# A nanobody at the helical face of a response regulator

An exposed isoleucine on a helix is the most distinctive residue of this site, a hydrophobic knob with arginine, serine and threonine side chains nearby. It belongs to the target, a response regulator transcription factor from a Chloroflexota bacterium.

The target sequence, which may be one domain of the protein: MTVWCHTHSHIIQRHAIVPRRSRTDGLTGREVEILRRVTSGLTNRQLAEELGVSTRTIDAHLRSVYAKLGVKSRSAATRYAIEHHLV

The starting nanobody: EVKLVESGGGLVQPGGSLRLSCAASGFTFSINYMGWYRQTPGKQRDLVADIQVGEPPDYGDSVKGRFTISRDNTKNTVYLQMNSLKPEDTAVYYCAAILKGRIGGVYWGQGTQVTVSS

Predicted starting complex, target first:
Amino acid sequence: MTVWCHTHSHIIQRHAIVPRRSRTDGLTGREVEILRRVTSGLTNRQLAEELGVSTRTIDAHLRSVYAKLGVKSRSAATRYAIEHHLV
Amino acid sequence: EVKLVESGGGLVQPGGSLRLSCAASGFTFSINYMGWYRQTPGKQRDLVADIQVGEPPDYGDSVKGRFTISRDNTKNTVYLQMNSLKPEDTAVYYCAAILKGRIGGVYWGQGTQVTVSS
Repeated sequence: MTVWCHTHSHIIQRHAIVPRRSRTDGLTGREVEILRRVTSGLTNRQLAEELGVSTRTIDAHLRSVYAKLGVKSRSAATRYAIEHHLV
Repeated sequence: EVKLVESGGGLVQPGGSLRLSCAASGFTFSINYMGWYRQTPGKQRDLVADIQVGEPPDYGDSVKGRFTISRDNTKNTVYLQMNSLKPEDTAVYYCAAILKGRIGGVYWGQGTQVTVSS
């Protein structure tokens, strides 16, 4: 049987299995770990060292965390985390 | 063992003042955060005031201008000066702390009762 081949792009990206979370206010597991370290007073450099990434990567994660929490600073994120039992 | 011990609560008339203390002990790490929360039965704990390292103090809206938080680093103690007390300030007041570098834990005291009533 001869079948006409259409030039379809069938790139199906495999989705990573997202770890289960209990209460995260929409944060990923990585973002929860970052938030907990931020609330304990770690600097962005210390976070980068512990997680094996660049400080620019940490900055990007923090911007995402702050956006998801609706806060604009580390101190506000810390208060949010305490009040909402994220820490 | 980390301990937070609140003191200074009691019964006071409207317009009066109280000073709460929270002494922290049992640790070898510096403290990143100390704060006061309050709770009435059936409600969630509300922020009263806090101090974070490198930041100015912050206050809940209902207590701004009446309450002052301060910290004595030589004694690992935080204070809450409460002036112009009102009946709605009646609650159990809890001290909270986060140790620098200690991930995954807010330490809480057992609470001290403040009652504002004539």

Numbering runs sequentially along each chain, not by an antibody scheme. At the start, the binder's Tyr33, Tyr37, Ile98 and Trp108 surround that isoleucine, target Ile82. Binder Asp50 and Asp58 form salt bridges with target Arg79, while binder Asn32 and Gly101 hydrogen-bond to the backbone of target Thr39 and Ser40, respectively.

Structures and binding changes alike are computed, not measured, with each outcome reflecting how a prediction model rates the interface. Every swap is in the binder, and each mutant is made from and compared with the best design so far, called the parent.

## CDR3 and CDR1 near target Ser40

What does Lys100Gln, in CDR3, do to predicted binding?

The mutant scores below the parent and is set aside. Lys100 only grazes target Ser40 and Gly41, yet with glutamine the model cannot place the binder reliably. The lost positive charge may matter, but such faint contacts do not explain the result.

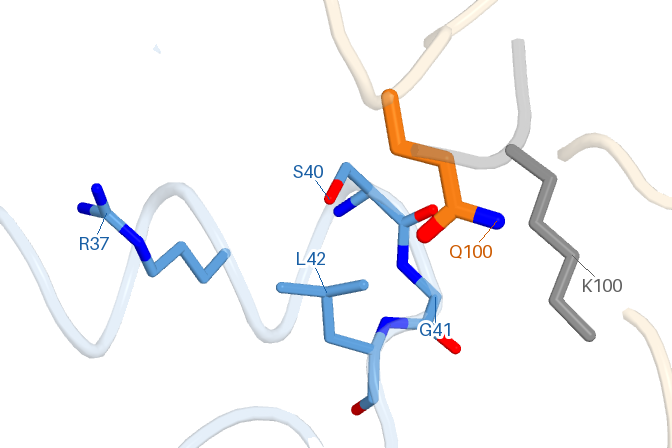
Lys100Gln is shown with the old side chain in gray, the new one in orange, and target Arg37, Ser40, Gly41 and Leu42 in blue. Each close-up shows one of several predicted models, with close polar atoms joined by dashes; the text follows the consensus of the predictions, so the two can differ.

How does Tyr33Ile/Gly101Thr, changing CDR1 and CDR3 together, fare?

It is predicted to weaken binding greatly. In the parent, Tyr33 rests against target Thr78 and Ile82, and Gly101 makes a backbone-to-backbone hydrogen bond with target Ser40. The mutant has no dependable binding geometry. Losing the ring, crowding the loop with threonine, or both could be responsible.

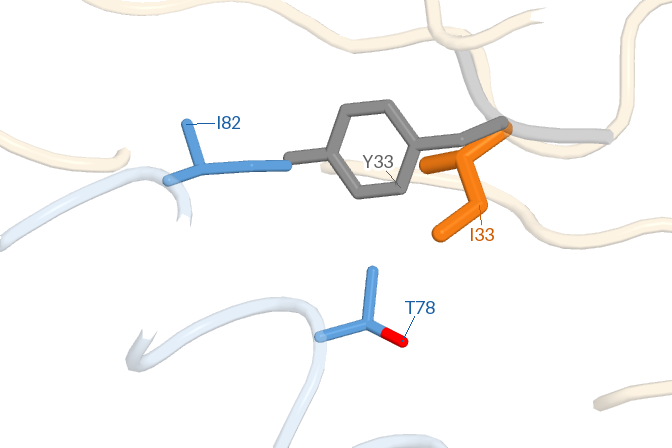
Tyr33Ile is laid onto the parent's pose beside target Thr78 and Ile82.

What follows from Asn32Arg/Asp58Gln, which adds a positive charge to CDR1 and removes a negative one from CDR2?

The pair is predicted to be neutral, so the parent stays. Arg32 keeps the hydrogen bond to the backbone of target Thr39 and lies along Thr39, Ser40 and Gly41. Gln58 gives up the salt bridge and hardly reaches target Arg79. The swaps may offset each other, or neither may matter much.

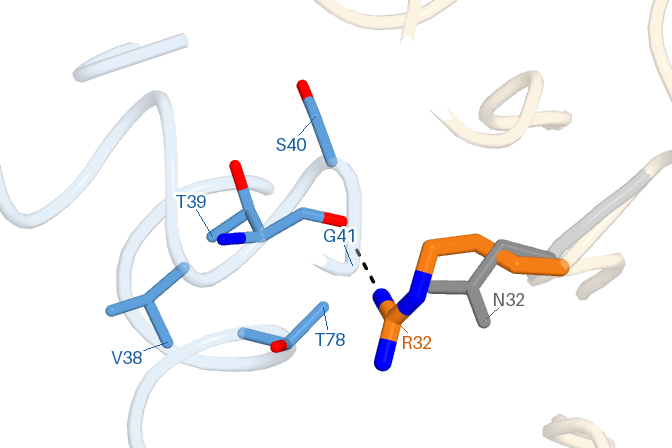
Asn32Arg appears near target Thr39, Ser40 and Gly41, with the parent laid onto the mutant's pose.

And what about Asn32His on its own?

It scores about level with the parent and is not kept. Histidine loses the hydrogen bond to target Thr39 but contacts Gly41 as well as Ser40, so packing by the ring may make up for the missing bond.

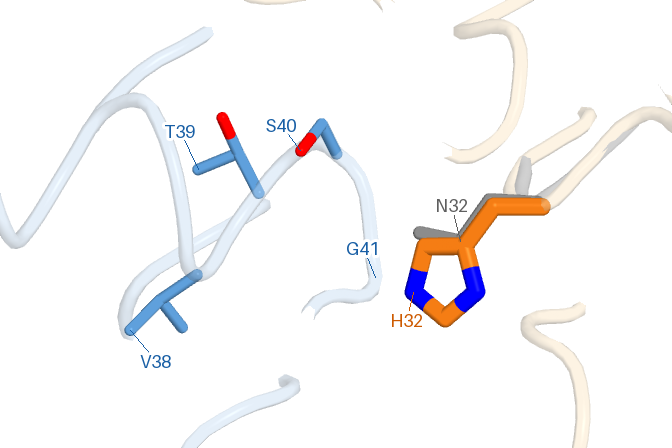
Asn32His is drawn with target Val38, Thr39, Ser40 and Gly41.

## CDR2 and Ile98 along the target's Arg79 helix

How does the model rate Gln52Tyr/Asp58Asn, both in CDR2?

The predicted effect is positive, and this mutant becomes the parent. Tyr52 gives up glutamine's hydrogen bond to the backbone of target Ser75, but extends the packing from Ser75 and Thr78 to Arg74. Asn58 still lies against target Arg79, without the salt bridge. The ring's broader coverage is a plausible cause, though this mutant cannot separate the swaps.

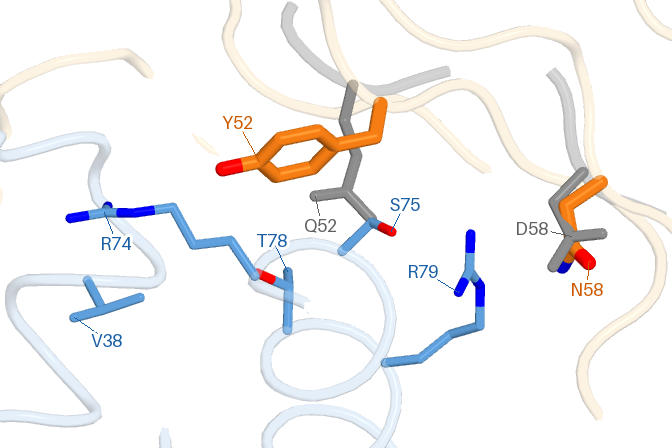
Gln52Tyr/Asp58Asn is shown with target Arg74, Ser75, Thr78 and Arg79.

What happens when Asn58Glu puts an acid back at this CDR2 position?

The mutant is less likely to bind, by the model, and Asn58 stays. Glutamate leans on target Arg79 just as asparagine does, and no salt bridge forms. The contacts do not explain the drop, but they show that placing opposite charges close together does not guarantee that they pair.

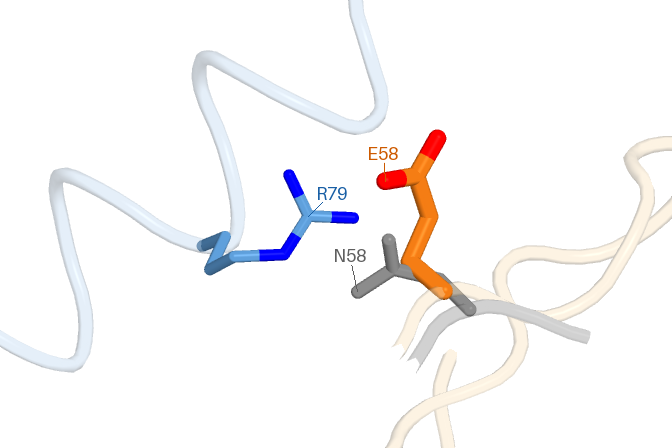
Asn58Glu is drawn beside target Arg79.

Where does Tyr52Asn, a smaller polar residue in CDR2, land?

It scores far below the parent. Tyrosine spans target Arg74, Ser75 and Thr78, whereas the asparagine mutant yields no trustworthy complex. A short amide probably cannot cover the same stretch of helix.

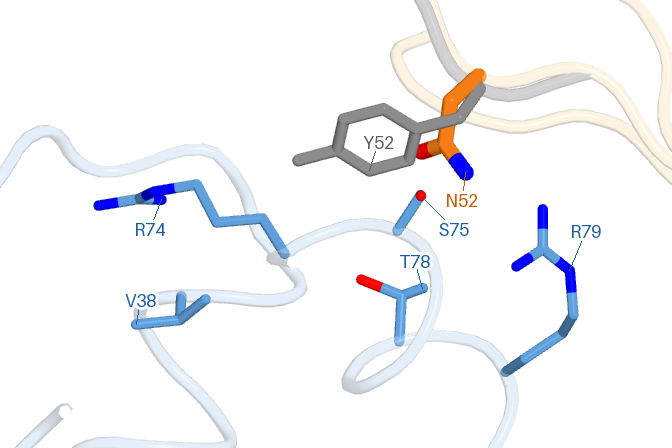
Tyr52Asn is laid onto the parent's pose near target Arg74, Ser75 and Thr78.

What is the effect of Ile98Lys, near the start of CDR3?

The swap is predicted to be strongly deleterious. Ile98 nestles against target Thr39 and Ile82, and with lysine the model no longer settles on how the proteins meet. The likely reason is the cost of burying a charge in a largely nonpolar spot.

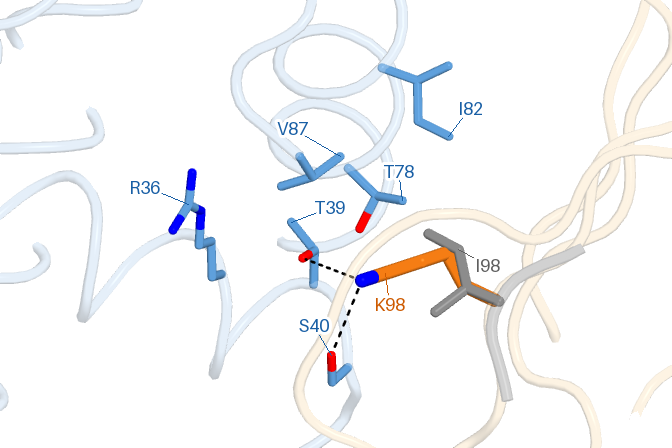
Ile98Lys is shown among target Thr39, Thr78, Ile82 and Val87.

How does Tyr52Thr, which keeps a hydroxyl in CDR2, compare with the parent?

Its predicted effect is negative, so Tyr52 remains. Threonine only brushes target Ser75 and leaves Arg74 and Thr78 behind, while binder Arg102 loses a backbone hydrogen bond to target Ser40. A hydroxyl alone seems a poor substitute for the ring's reach.

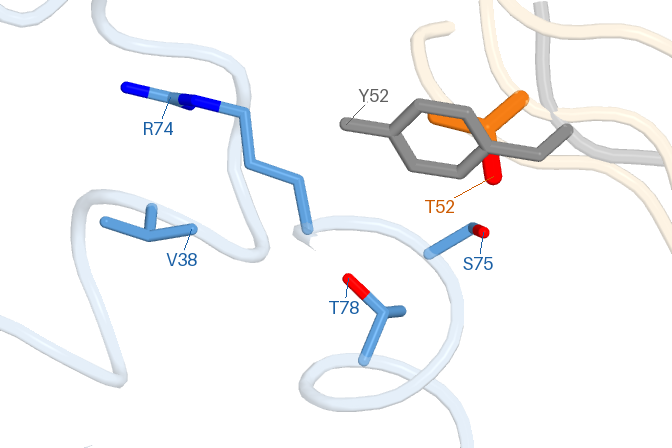
Tyr52Thr appears with target Val38, Arg74, Ser75 and Thr78.

## The patch around target Ile82 and its neighbors

What comes of Tyr33Trp/Val106Leu, which enlarges side chains in CDR1 and CDR3?

The pair is predicted to strengthen binding, and both swaps are carried forward. Each position keeps its target partners: Thr78 and Ile82 for Trp33, Ile82 and Val87 for Leu106. Framework Tyr37 gains a hydrogen bond to target Glu83, although CDR3 loses contacts with target Arg37 and Ser40. The larger side chains may fill the space around Ile82 more completely.

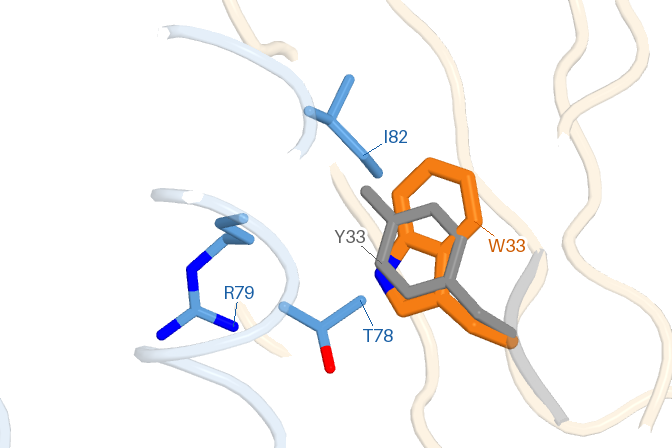
Tyr33Trp is drawn with target Thr78, Arg79 and Ile82, with the parent laid onto the mutant's pose.

What does Tyr52Asp/Asn58Asp, a more acidic CDR2, do?

This mutant scores below the parent. Both acids find partners, Asp52 forming a salt bridge with target Arg74 and Asp58 with Arg79. However, the tyrosine's packing disappears, along with the hydrogen bond it makes in this parent to the backbone of target Val38. Surface salt bridges compete with water and may not repay that loss.

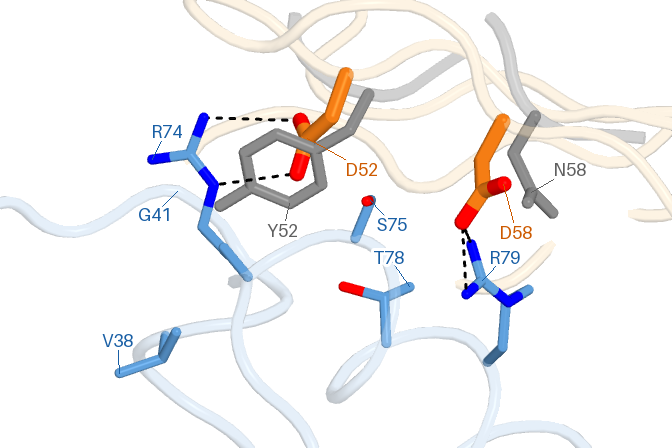
Tyr52Asp/Asn58Asp is shown with target Val38, Arg74, Ser75 and Arg79.

How does the nonpolar CDR2 swap Tyr52Val turn out?

It is predicted to be deleterious. Valine touches target Ser75 but reaches neither Arg74 nor Thr78, and its side chain cannot hydrogen-bond to Val38. Taken with asparagine and threonine, this suggests that a small residue falls short here whatever its polarity.

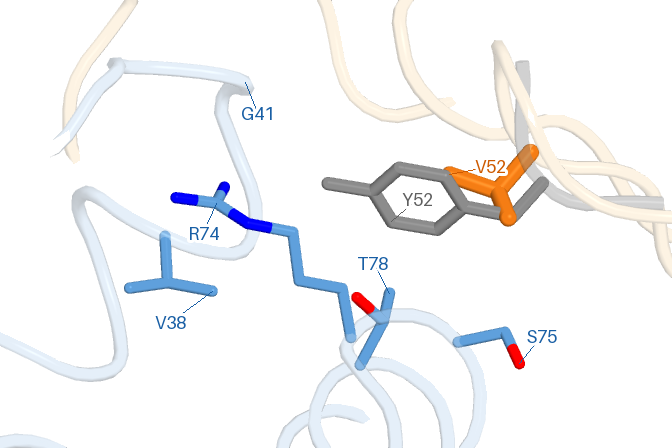
Tyr52Val is drawn near target Val38, Arg74, Ser75 and Thr78.

What does Asn32Arg do as a single CDR1 swap in the current parent?

The predicted effect is negative. Asn32 hydrogen-bonds to the backbone of target Thr39 and contacts Ser40 and Gly41, whereas arginine retains only Gly41. Binder Tyr52 also slips off target Thr78. Arginine kept the Thr39 bond in the earlier double mutant, so its fit seems to depend on the surrounding residues.

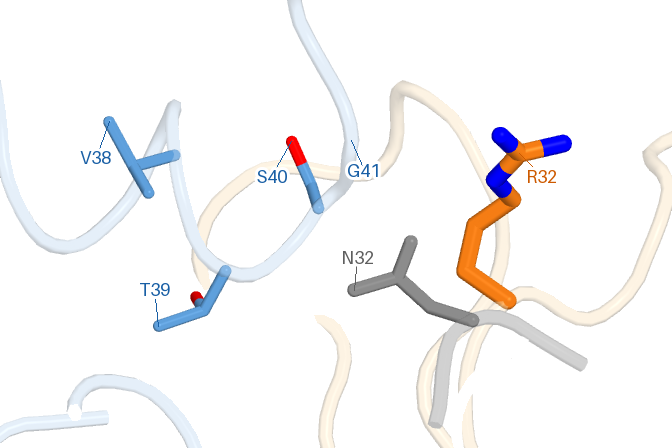
Asn32Arg appears beside target Val38, Thr39, Ser40 and Gly41.

What if Trp33Tyr restores the original CDR1 residue while Leu106 stays?

The reversal is predicted to weaken binding, so Trp33 is retained. Either ring contacts target Thr78 and Ile82, but with tyrosine the neighboring Asn32 loses its hold on target Thr39, Ser40 and Gly41. This isolates a benefit of tryptophan, perhaps through positioning CDR1. The separate contribution of Leu106 remains unknown.

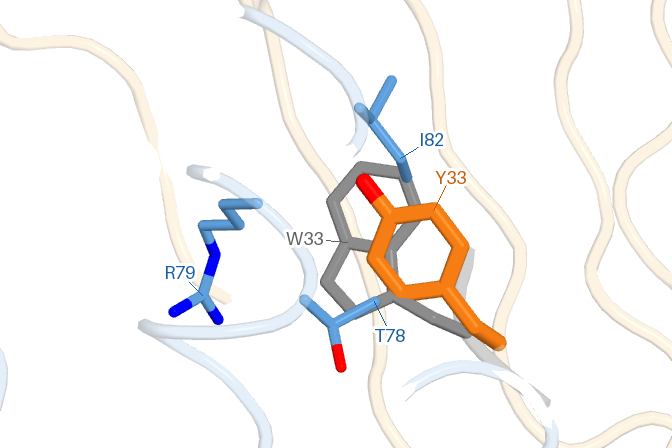
Trp33Tyr is shown with target Thr78, Arg79 and Ile82.

## CDR2 and CDR3 at the rim

How does Glu55Tyr, trading an acid for a ring in CDR2, fare?

It scores above the parent and replaces it. Glutamate offers a hydrogen bond to target Ser75, while tyrosine spreads over Ser73, Arg74 and Ser75, where a loop enters the helix. A broad surface appears to suit this spot better than an exposed polar contact.

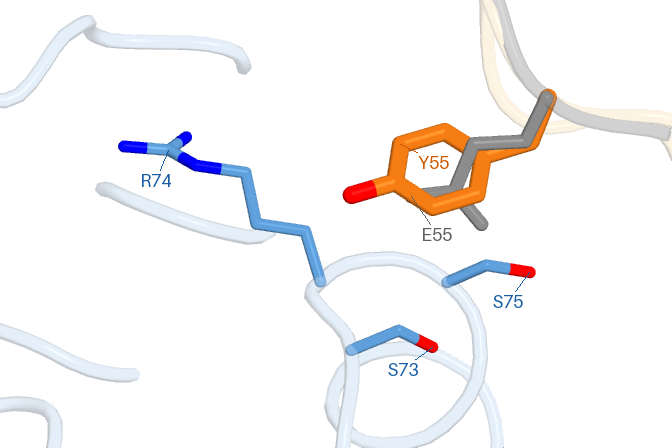
Glu55Tyr is drawn with target Ser73, Arg74 and Ser75.

What does the model make of Gly105Ile in CDR3?

By the model, this mutant is far less likely to bind. Gly105 has no consistent contact with the target, yet isoleucine leaves the binder's placement uncertain. Direct contacts offer no explanation. The loop may need glycine's backbone freedom or lack room for a branched side chain.

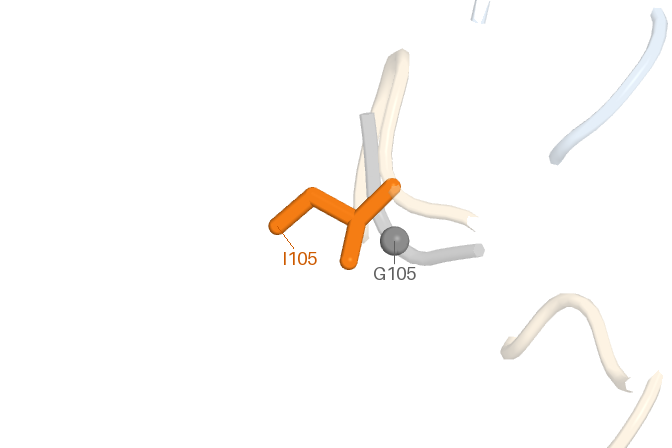
Gly105Ile is laid onto the parent's pose, with no target residue close enough to draw.

What results from Tyr52Leu/Tyr55Glu in CDR2?

The pair is predicted to be deleterious. Leu52 still meets target Arg74 and Ser75, but lacks the Thr78 contact and the hydrogen bonds that Tyr52 now makes to Arg74 and the Val38 backbone. Glu55 finds no lasting partner in place of the ring's packing. Both swaps may contribute, and both tyrosines stay.

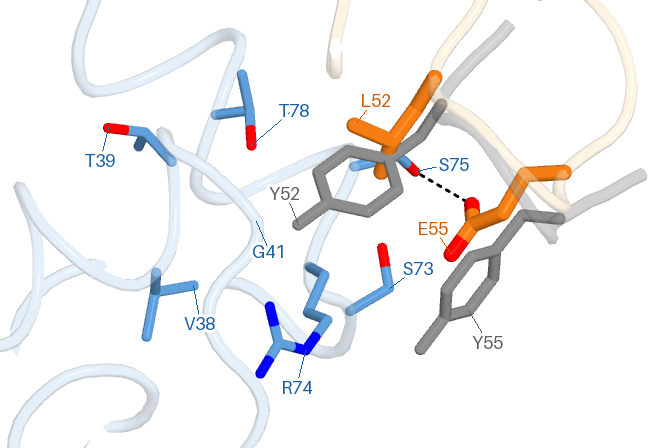
Tyr52Leu/Tyr55Glu is shown with target Val38, Ser73, Arg74, Ser75 and Thr78.

What happens when Leu99Pro places a proline in CDR3?

The swap is predicted to be beneficial and joins the parent. Leucine and proline both merely skim target Ser40, so the contacts do not account for the gain. Proline restricts the backbone and may favor a loop shape that fits the target.

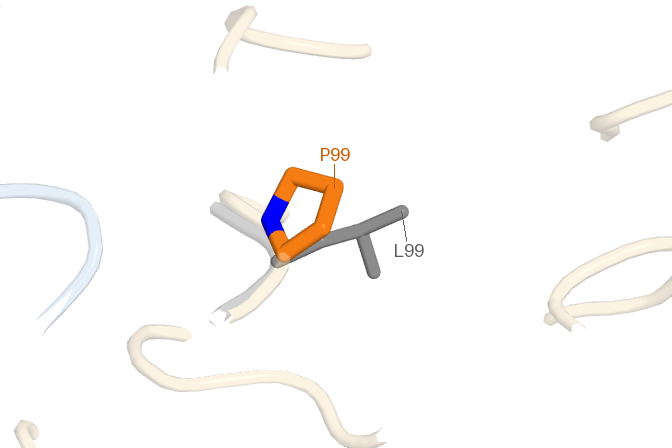
Leu99Pro is shown with no target residue near enough to include.

How does Pro99Ser/Lys100His, at adjacent CDR3 positions, compare?

It scores far below the parent and is dropped. Ser99 stays at the fringe of target Ser40, while His100 makes fuller contact than lysine, reaching Ser40, Leu42 and Glu50. The binder shifts, however: Tyr52 finds new hydrogen bonds, but Asn32 loses its bond to target Thr39 and Tyr37 its bond to target Glu83. Either swap could drive the shift, which seems to cost more than the new contacts return.

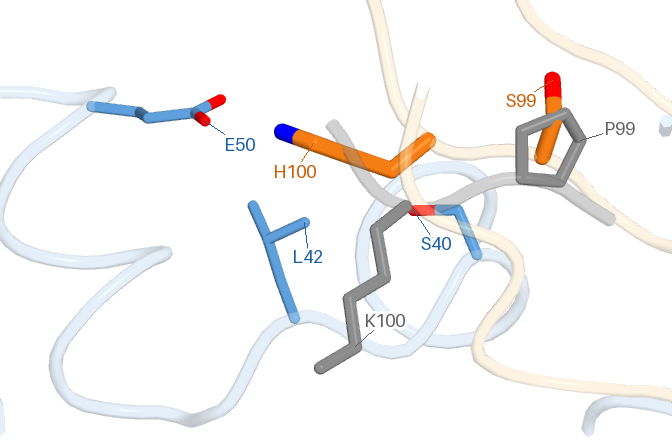
Pro99Ser/Lys100His appears with target Ser40, Leu42 and Glu50, with the parent laid onto the mutant's pose.

## The whole interface

The best design carries Tyr33Trp/Gln52Tyr/Glu55Tyr/Asp58Asn/Leu99Pro/Val106Leu. It scores far above the starting nanobody, and its interface is predicted with confidence.

Its sequence is: EVKLVESGGGLVQPGGSLRLSCAASGFTFSINWMGWYRQTPGKQRDLVADIYVGYPPNYGDSVKGRFTISRDNTKNTVYLQMNSLKPEDTAVYYCAAIPKGRIGGLYWGQGTQVTVSS

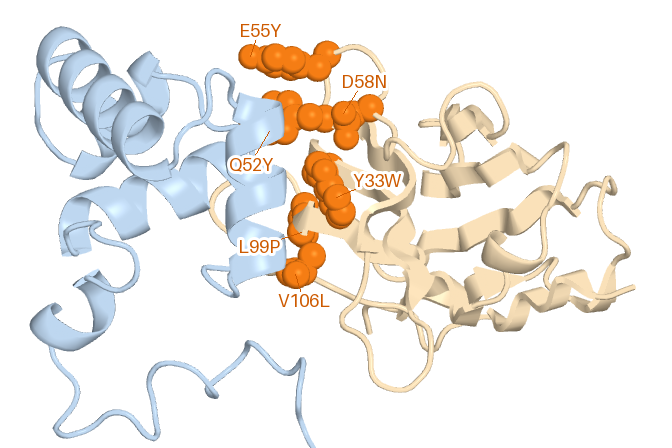
The final complex shows the target in pale blue and the binder in pale orange, with side chains that differ from the start as orange spheres.

The predictions favor a hydrophobic collar around target Ile82, built from binder Trp33, Tyr37, Ile98, Leu106 and Trp108. Tryptophan is preferred to tyrosine at position 33, and position 98 is best left nonpolar. Along target Ser73 to Thr78, they favor tyrosines at binder positions 52 and 55 for broad packing, with Tyr52 also supplying hydrogen bonds.

Target Arg79 is met by binder Leu47, Asn58 and a salt bridge from Asp50, and an extra acid at position 58 shows no predicted advantage. Near target Thr39 and Ser40, binder Asn32 and Gly101 provide hydrogen bonds to the backbone. The favored CDR3 also holds Pro99, Lys100 and Gly105, despite their scant contact, and its Arg102 pairs with target Glu50.

The predictions argue against small side chains at binder position 52, lysine at 98, a bulky replacement for Gly105, and giving up aromatic packing to gain surface salt bridges.